The target is a FimD/PapC C-terminal domain-containing protein from Enterobacteriaceae: MAPYAGAIVKVKYNTQTGVPVLISARWKGEPVPFGADVSSEKGNYIAIVGQAGQIFVRLEPGTHILKLKAGNQGECKMKVIVSEEDSAINMKKEALECY

The starting design is a 90-residue minibinder: DNEYELSDPTLQYLFSIAQFIISEDGFFDDVDKIVKLLETAGMVVIEVIDDDYTLTFELYFPNDENTVYSLTLSLDDGEVYIELERFPKN

Computed backbone of the complex, before any changes:
């Protein structure tokens, strides 16, 4: 049996309303780096950036300003617009620039 | 809800994906949808263990196939537990 390391996190069951969005985020012509923090303008945690600048997030209709922090590369902002007519079931795909 | 610090960027990302999965009502009902989401996120899913109360996904990332991750989502008394484990292959 090989030794291993792990993490256990207990989370309350919280269904959320809103539109599922897959964002492909670019900054300065490149995908936002893997592991970058995504937060609200107030600094509340939202998500972590994955491969190819991908962000999985659920957002209510409206205009959202997200902050992306890429460690020593700095931070940038990204505007996401979700329409009231966007599906709450089907993933909304967006290619967006972080500025 | 958790006071838990994840220092590994990959574990942080997996936690983020787990939170996205569980935010959808009825996530437990469509295991194939979860697998497809994990694959869209760039993971290779090796094994799925589907129990009435627990879903476990063994997976790796193509750029580090020597590290296997286990993502477990379980329901207990109206709460969801997320377990993340990392297994070095060697």
């Amino acid at each position: 049996m090989a030794p291993y390391a792990g993490a256990i996190v207990k989370v309350k069951y919280n269904t959320q309303t809103g539109v599922p969005v897959l964002i492909s985020a670019r900054w300065k012509g490149e995908p936002v780096p893997f592991g970058a923090d995504v937060s609200s303008e107030k600094g509340n945690y939202i998500a972590i950036v994955g491969q190819a600048g991908q962000i999985f997030v659920r957002l209510e209709p409206g205009t959202h300003i997200l902050k992306l922090k890429a460690g020593n590369q700095g931070e940038c902002k990204m505007k996401v617009i979700v329409s009231e007519e966007d599906s709450a079931i089907n993933m909304k795909k967006e290619a967006l620039e972080c500025y | 809800d958790n006071e838990y610090e994840l220092s590994d960027p990959t574990l942080q990302y997996l936690f983020s994906i787990a939170q996205f999965i569980i935010s959808e009502d009825g996530f437990f009902d469509d295991v194939d949808k979860i697998v497809k989401l994990l694959e869209t996120a760039g993971m290779v899913v090796i094994e799925v263990i589907d129990d009435d109360y627990t879903l476990t996904f063994e997976l790796y990332f193509p750029n580090d196939e020597n590290t296997v991750y286990s993502l477990t989502l379980s329901l207990d008394d109206g709460e969801v537990y997320i377990e993340l484990e990392r297994f070095p292959k060697n």

The site is mostly beta strand. The binder's first helix lies against target Phe34, Ile48, Val49, Gly50 and Phe56, with Arg58 near its end, while the binder's fourth strand pairs with the target segment from Ala5 to Val11. All structures and binding effects here are inferred by computation, not observed. Each mutant is compared with the parent sequence, meaning the best design so far.

What happens when the binder has tryptophan in place of Tyr13, and isoleucine in place of both Phe20 and Val80? The modelled interaction gets much weaker. Trp13 reaches target Gln54 and Phe56 but leaves Phe34, and the smaller Ile20 loses target Pro20 and Met91. The backbone bond at binder position 80 moves from target Val11 to Tyr13, and the salt bridge to target Arg58 breaks, suggesting that the whole binder has shifted.

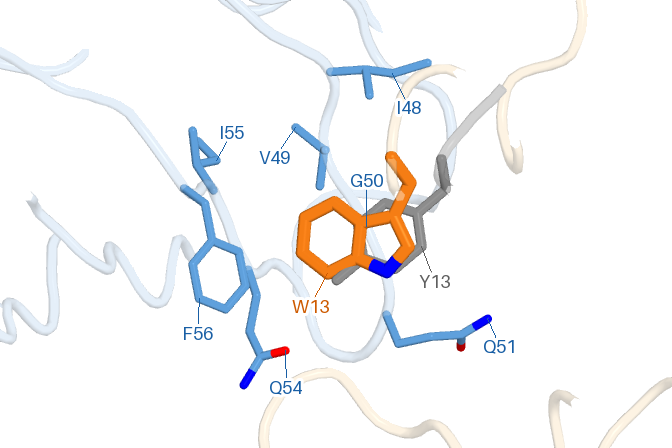
Tryptophan in place of binder Tyr13 near target Ile48, Val49 and Phe56, with the old side chain gray, the new one orange and target residues blue. In every panel, a dashed line is a polar contact in that particular model; the text goes by what most predictions agree on, which may be fewer bonds.

How does tryptophan in place of binder Tyr13 fare alongside valine in place of Ala41 and isoleucine in place of Glu79? This mutant scores far below the parent sequence, and the model cannot place it confidently. Tryptophan and valine both add bulk against the target's hydrophobic face, and isoleucine cannot keep Glu79's salt bridge to target Lys10. Any of these could contribute.

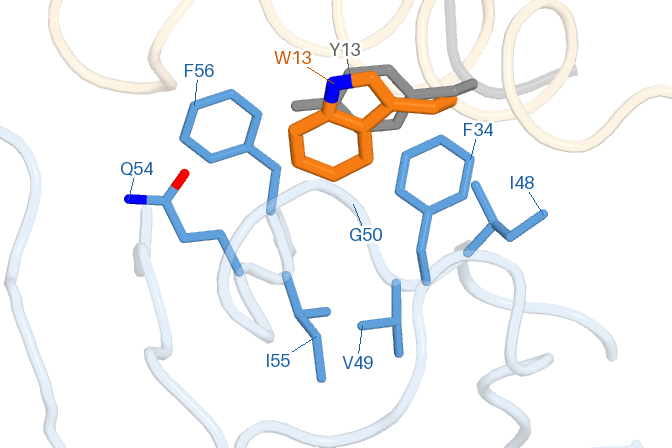
Tryptophan in place of binder Tyr13, with target Phe34, Ile48 and Phe56.

What if the binder takes leucine in place of Ile17, and aspartate in place of both Phe20 and Glu85? By the model, it is far less likely to bind, with no reliable arrangement found. In the parent sequence, Ile17 and Phe20 both rest on target Phe56. Burying a carboxylate there would be costly, which makes Asp20 a plausible cause.

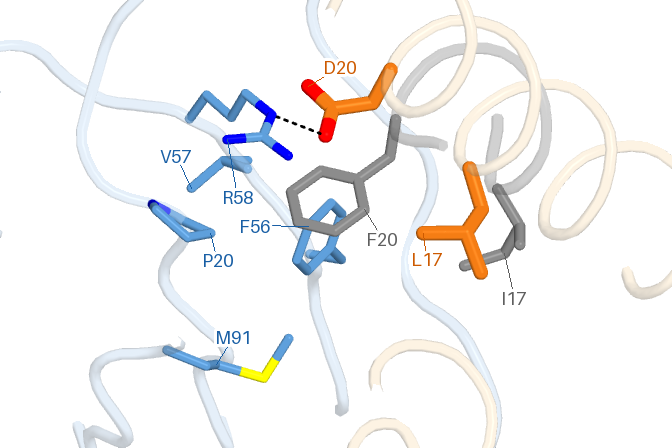
Aspartate in place of binder Phe20 and leucine in place of Ile17, with target Pro20, Phe56 and Met91.

Next, what comes of serine in place of binder Tyr13, arginine in place of Phe20 and tyrosine in place of Phe27? The predicted interaction is much weaker, and its geometry is uncertain. Serine is too short to cover the target surface from Phe34 to Gly50 as tyrosine does, and arginine would bring a positive charge close to target Arg58.

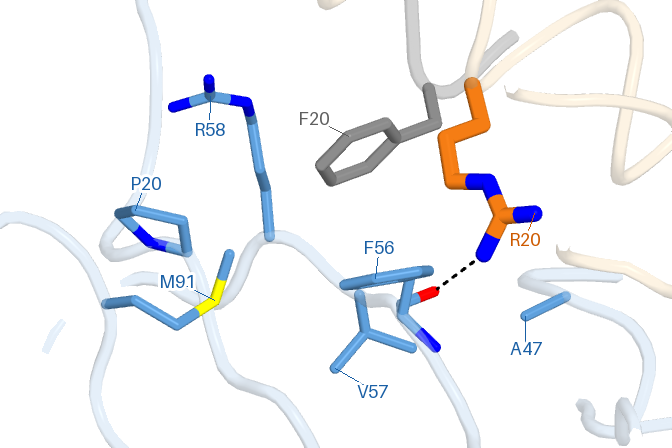
Arginine in place of binder Phe20, with target Pro20, Phe56 and Arg58.

How does the binder respond to threonine in place of Ser23, methionine in place of Arg86 and tyrosine in place of Phe87? It scores about level with the parent sequence, which is retained. Threonine keeps a hydroxyl and preserves serine's hydrogen bonds to target Gln16 and Arg58. The binder's strand end loosens from target Tyr4 and Ala5, apparently at little cost.

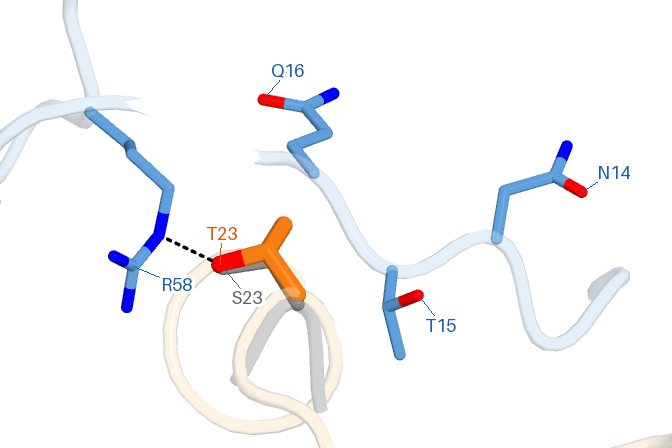
Threonine in place of binder Ser23, with target Gln16 and Arg58.

What about glutamine in place of binder Asp1, proline in place of Ser23 and leucine in place of Phe27? The modelled interaction weakens sharply. Pro23 loses the bonds to target Gln16 and Arg58, Leu27 leaves target Tyr13, and Gln1 makes no lasting contact. Proline has no backbone NH and a rigid ring, so it may distort the end of the binder's helix.

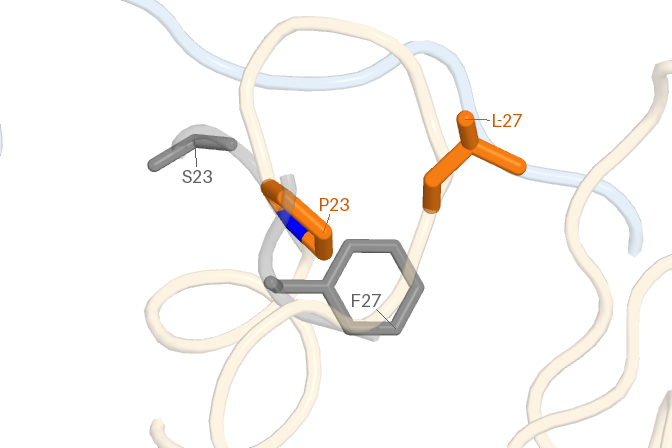
Proline in place of binder Ser23 and leucine in place of Phe27, with the old binder overlaid on the new pose and no target residue near enough to draw.

Suppose the binder has leucine in place of Phe20, threonine in place of Val80 and methionine in place of Glu83? It scores far below the parent sequence and finds no dependable position on the target. Leucine is hydrophobic but lacks the broad ring that spans target Pro20, Phe56 and Met91. The strand mutations, facing target Tyr13 and Ile8, may share the blame.

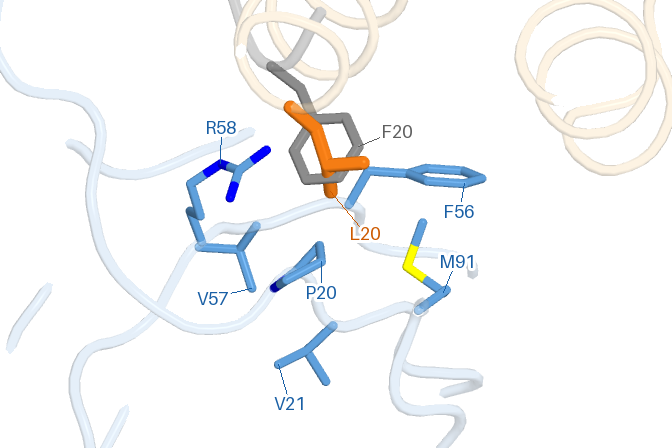
Leucine in place of binder Phe20, with target Pro20, Phe56 and Met91.

What follows from valine in place of binder Thr10, arginine in place of Phe15 and glycine in place of Ser23? The modelled interaction gets stronger, and this mutant becomes the parent sequence. Val10 settles against target Phe34, which threonine only grazes. Arg15 keeps target Val9 but loses Val11, and Gly23 gives up the bonds to target Gln16 and Arg58. The contacts do not fully explain the gain, but those bonds appear dispensable.

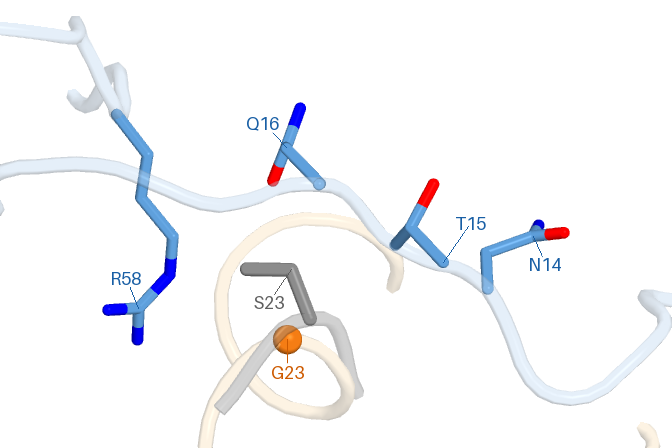
Glycine in place of binder Ser23, with target Gln16 and Arg58.

On this new parent sequence, what is the effect of phenylalanine in place of Tyr4, valine in place of Phe20 and isoleucine in place of Glu24? The mutant is less likely to bind, by the model. Phe4 gains target Val9 and Ile24 makes only glancing contacts, while the short Val20 no longer reaches target Met91. Binder Tyr13 and Ser16 also lose their hold on target Ile48, as though the helix moves to fill the gap.

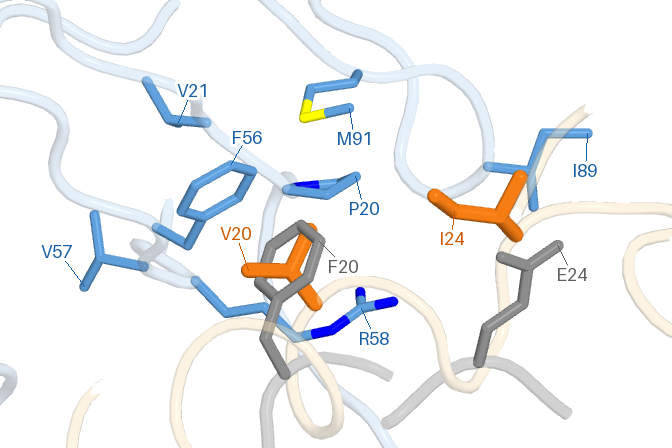
Valine in place of binder Phe20 and isoleucine in place of Glu24, with target Pro20, Phe56, Arg58 and Met91.

Where do asparagine in place of Ser16, leucine in place of Glu24 and proline in place of Asp25 leave the binder? It scores below the parent sequence. Asn16 keeps the hydrogen bond to target Ile48's backbone and adds one to Phe56's, and Leu24 meets target Pro20, although binder Phe20 stops leaning on target Arg58. The added contacts do not account for the decline; strain from Asn16 or Pro25 is possible.

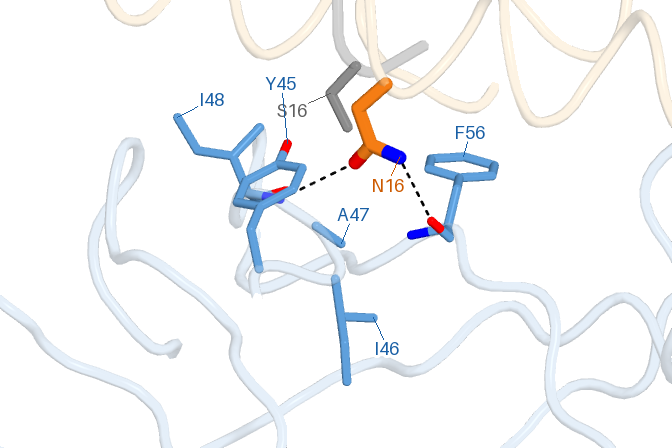
Asparagine in place of binder Ser16, with target Ala47, Ile48 and Phe56.

What results from aspartate in place of binder Asn2, tryptophan in place of Tyr13 and glutamine in place of Leu84? The computed interaction gets weaker. Asp2 remains peripheral and Gln84 gains a backbone bond to target Gly6, but Trp13 loses target Val49. Every mutant with Trp13 so far has fallen short, hinting that its double ring fits this surface poorly.

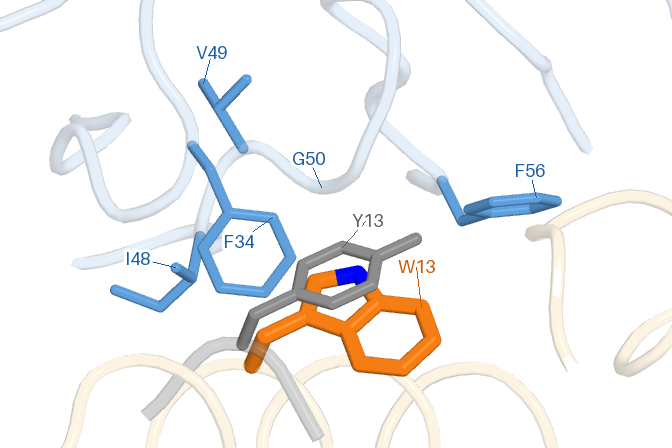
Tryptophan in place of binder Tyr13, with target Phe34, Ile48, Val49 and Gly50.

How about phenylalanine in place of binder Tyr13, aspartate in place of Asn63 and proline in place of Arg86? By the model, binding becomes far less likely, and no trustworthy complex emerges. Phenylalanine removes only a hydroxyl, and the other two positions just brush the target, so the old contacts explain little. Proline could disrupt the binder's own strand, but its effect is not isolated.

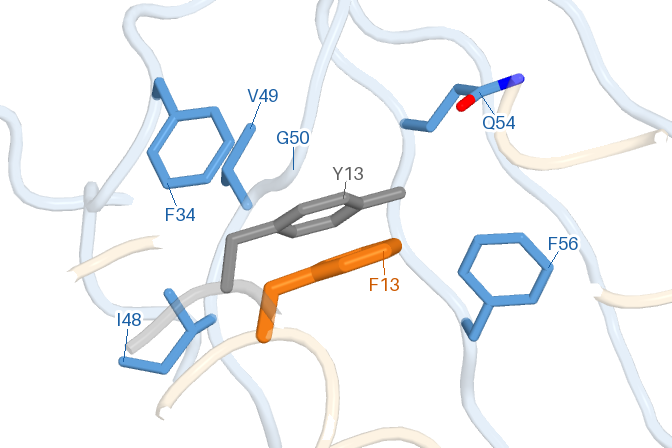
Phenylalanine in place of binder Tyr13, with target Phe34, Ile48 and Phe56.

What does the model make of valine in place of binder Phe20, proline in place of Asp25 and glutamate in place of Arg86? The mutant scores far below the parent sequence. Val20 loses target Pro20 and Met91, while Pro25 and Glu86 offer little contact. Further along the helix, binder Tyr13 slips off target Val49, and Ser16 no longer rests against target Ile48.

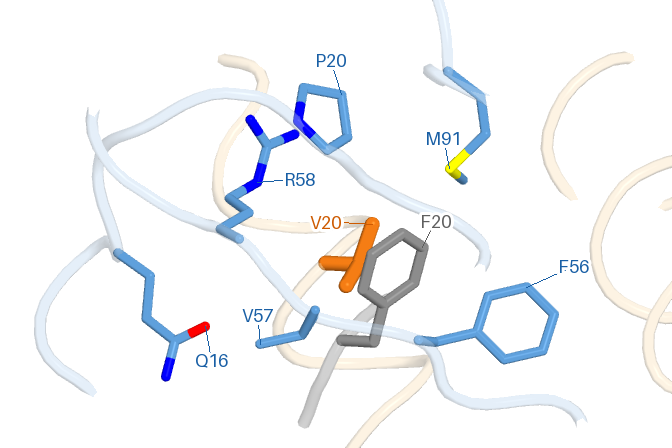
Valine in place of binder Phe20, with target Pro20, Phe56, Arg58 and Met91.

And if valine in place of binder Phe20 and proline in place of Asp25 come with alanine in place of Lys89? The modelled interaction is again much weaker. Ala89 stays clear of the target, and the same helix contacts disappear. The repeat points to the shared pair, probably including the loss of the Phe20 ring, though it cannot separate the two.

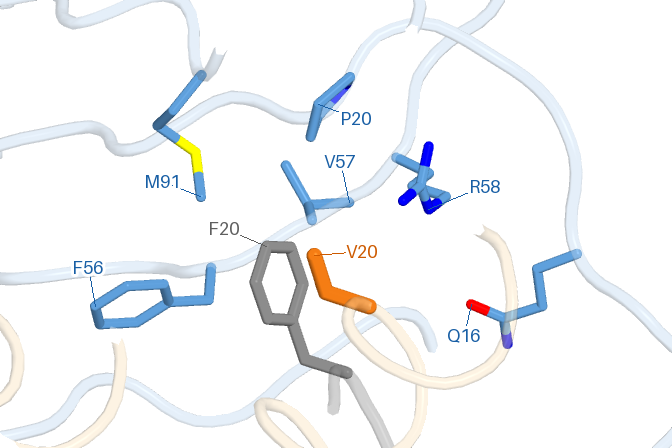
Valine in place of binder Phe20, with target Pro20, Phe56, Val57 and Met91.

What is the result of threonine in place of binder Val10, glutamine in place of Glu24 and tyrosine in place of Leu84? Predicted binding is essentially unchanged, so the parent sequence stays. Tyr84 gains target Val9, and Gln24 still only skims target Arg58. Thr10 now contacts target Phe34 as the similarly shaped valine does, which cautions against crediting Val10 alone for the earlier gain.

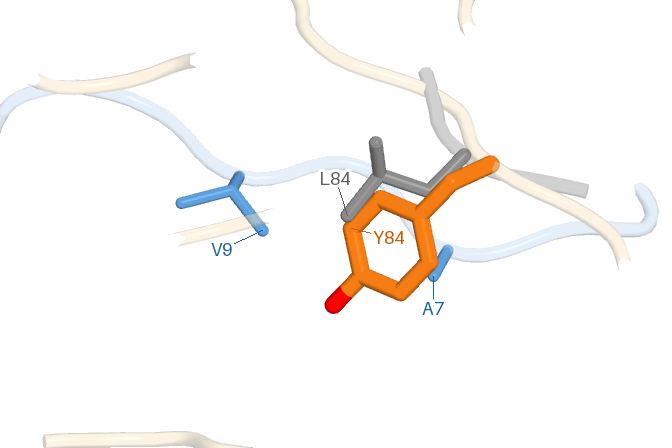
Tyrosine in place of binder Leu84, with target Ala7 and Val9.

What happens with valine in place of binder Asn2, and phenylalanine in place of both Tyr81 and Pro88? The mutant scores about the same and is not carried forward. Phe81 lies along target Lys10 and Lys12, Phe88 reaches target Ala5, and Val2 remains marginal. Extra hydrophobic contact along this edge seems to add little.

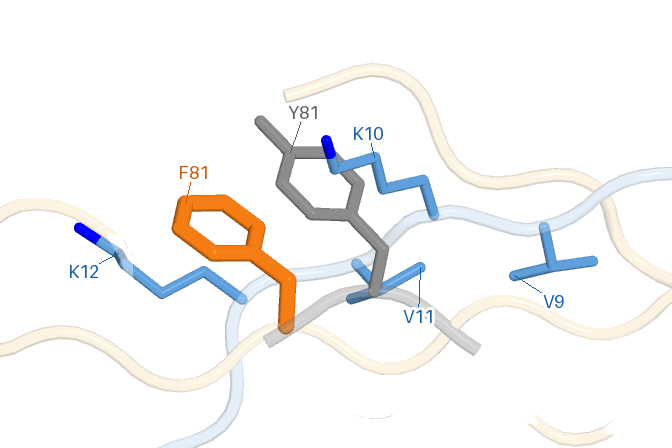
Phenylalanine in place of binder Tyr81, with target Lys10 and Lys12.

How does the binder do with arginine in place of Gln12, phenylalanine in place of Tyr13 and aspartate in place of Glu83? It is more likely to bind, by the model, and becomes the parent sequence. Where glutamine only grazes target Ile48, the longer Arg12 lies against it, forms a salt bridge with target Asp37 and hydrogen bonds to Gly35's backbone. Phe13 keeps tyrosine's contacts and adds target Phe56, while Asp83 draws back from target Ile8. Both helix mutations plausibly help, and the earlier decline with Phe13 probably depends on its companions.

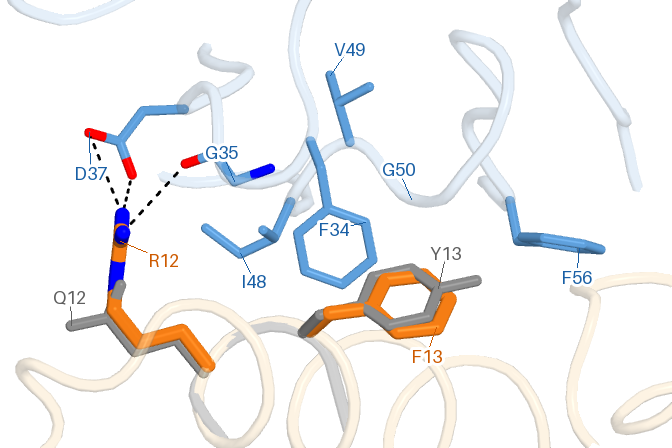
Phenylalanine in place of binder Tyr13 and arginine in place of Gln12, with target Phe34, Gly35, Asp37, Ile48 and Phe56.

What changes with methionine in place of binder Glu5, isoleucine in place of Phe27 and glutamate in place of Tyr81? The modelled interaction holds roughly steady, and the parent sequence is kept. Met5 and Ile27 have no lasting target contact. Glu81 trades packing on target Lys10 for a salt bridge to Lys12, while binder Val80 loses target Tyr13, so gains and losses may cancel.

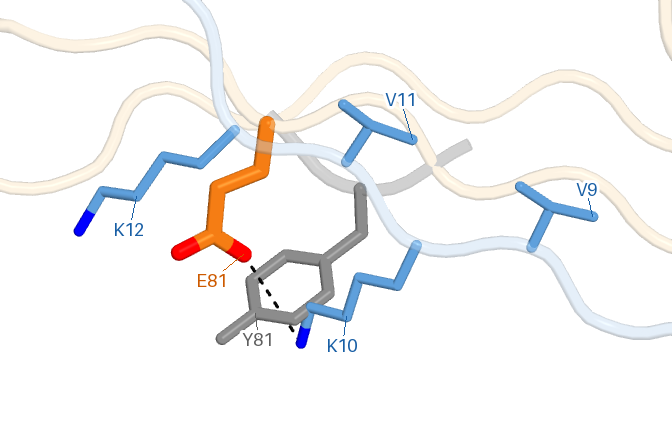
Glutamate in place of binder Tyr81, with target Lys10 and Lys12.

The best design overall carries Val10, Arg12, Phe13, Arg15, Gly23 and Asp83, scores above the starting design and has a confidently predicted interface. Its sequence is: DNEYELSDPVLRFLRSIAQFIIGEDGFFDDVDKIVKLLETAGMVVIEVIDDDYTLTFELYFPNDENTVYSLTLSLDDGEVYIDLERFPKN

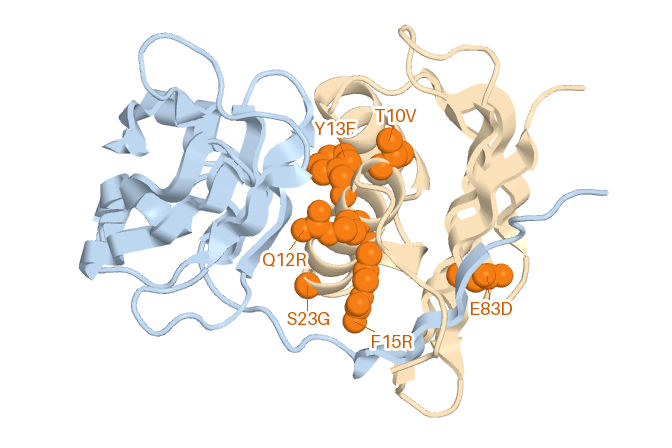
The final complex, with the target pale blue, the binder pale orange and the side chains that differ from the start as orange spheres.

The predictions favor a binder whose first helix carries the interface on two aromatic rings. Phenylalanine at binder position 13 covers target Phe34, Ile48 to Gly50 and Phe56, and phenylalanine at 20 spans target Pro20, Phe56 to Arg58 and Met91. Around them, the model favors a small polar serine at 16 for target Ile48's backbone, arginine at 12 for target Asp37, and valine or threonine at 10 beside target Phe34. Binder Ile17, Leu37 and Ala41 add nonpolar cover over target Phe56. Binder positions 79 to 82 support the helix along target Lys10 to Tyr13, with Glu79 pairing with Lys12 and position 81 accepting varied side chains.

The predictions disfavor aliphatic or charged residues at binder position 20, tryptophan or serine at 13, and proline at 23, 25 or 86. Since every mutation is tested in company, these are patterns across mutants, and the most consistent one is to keep the ring of Phe20.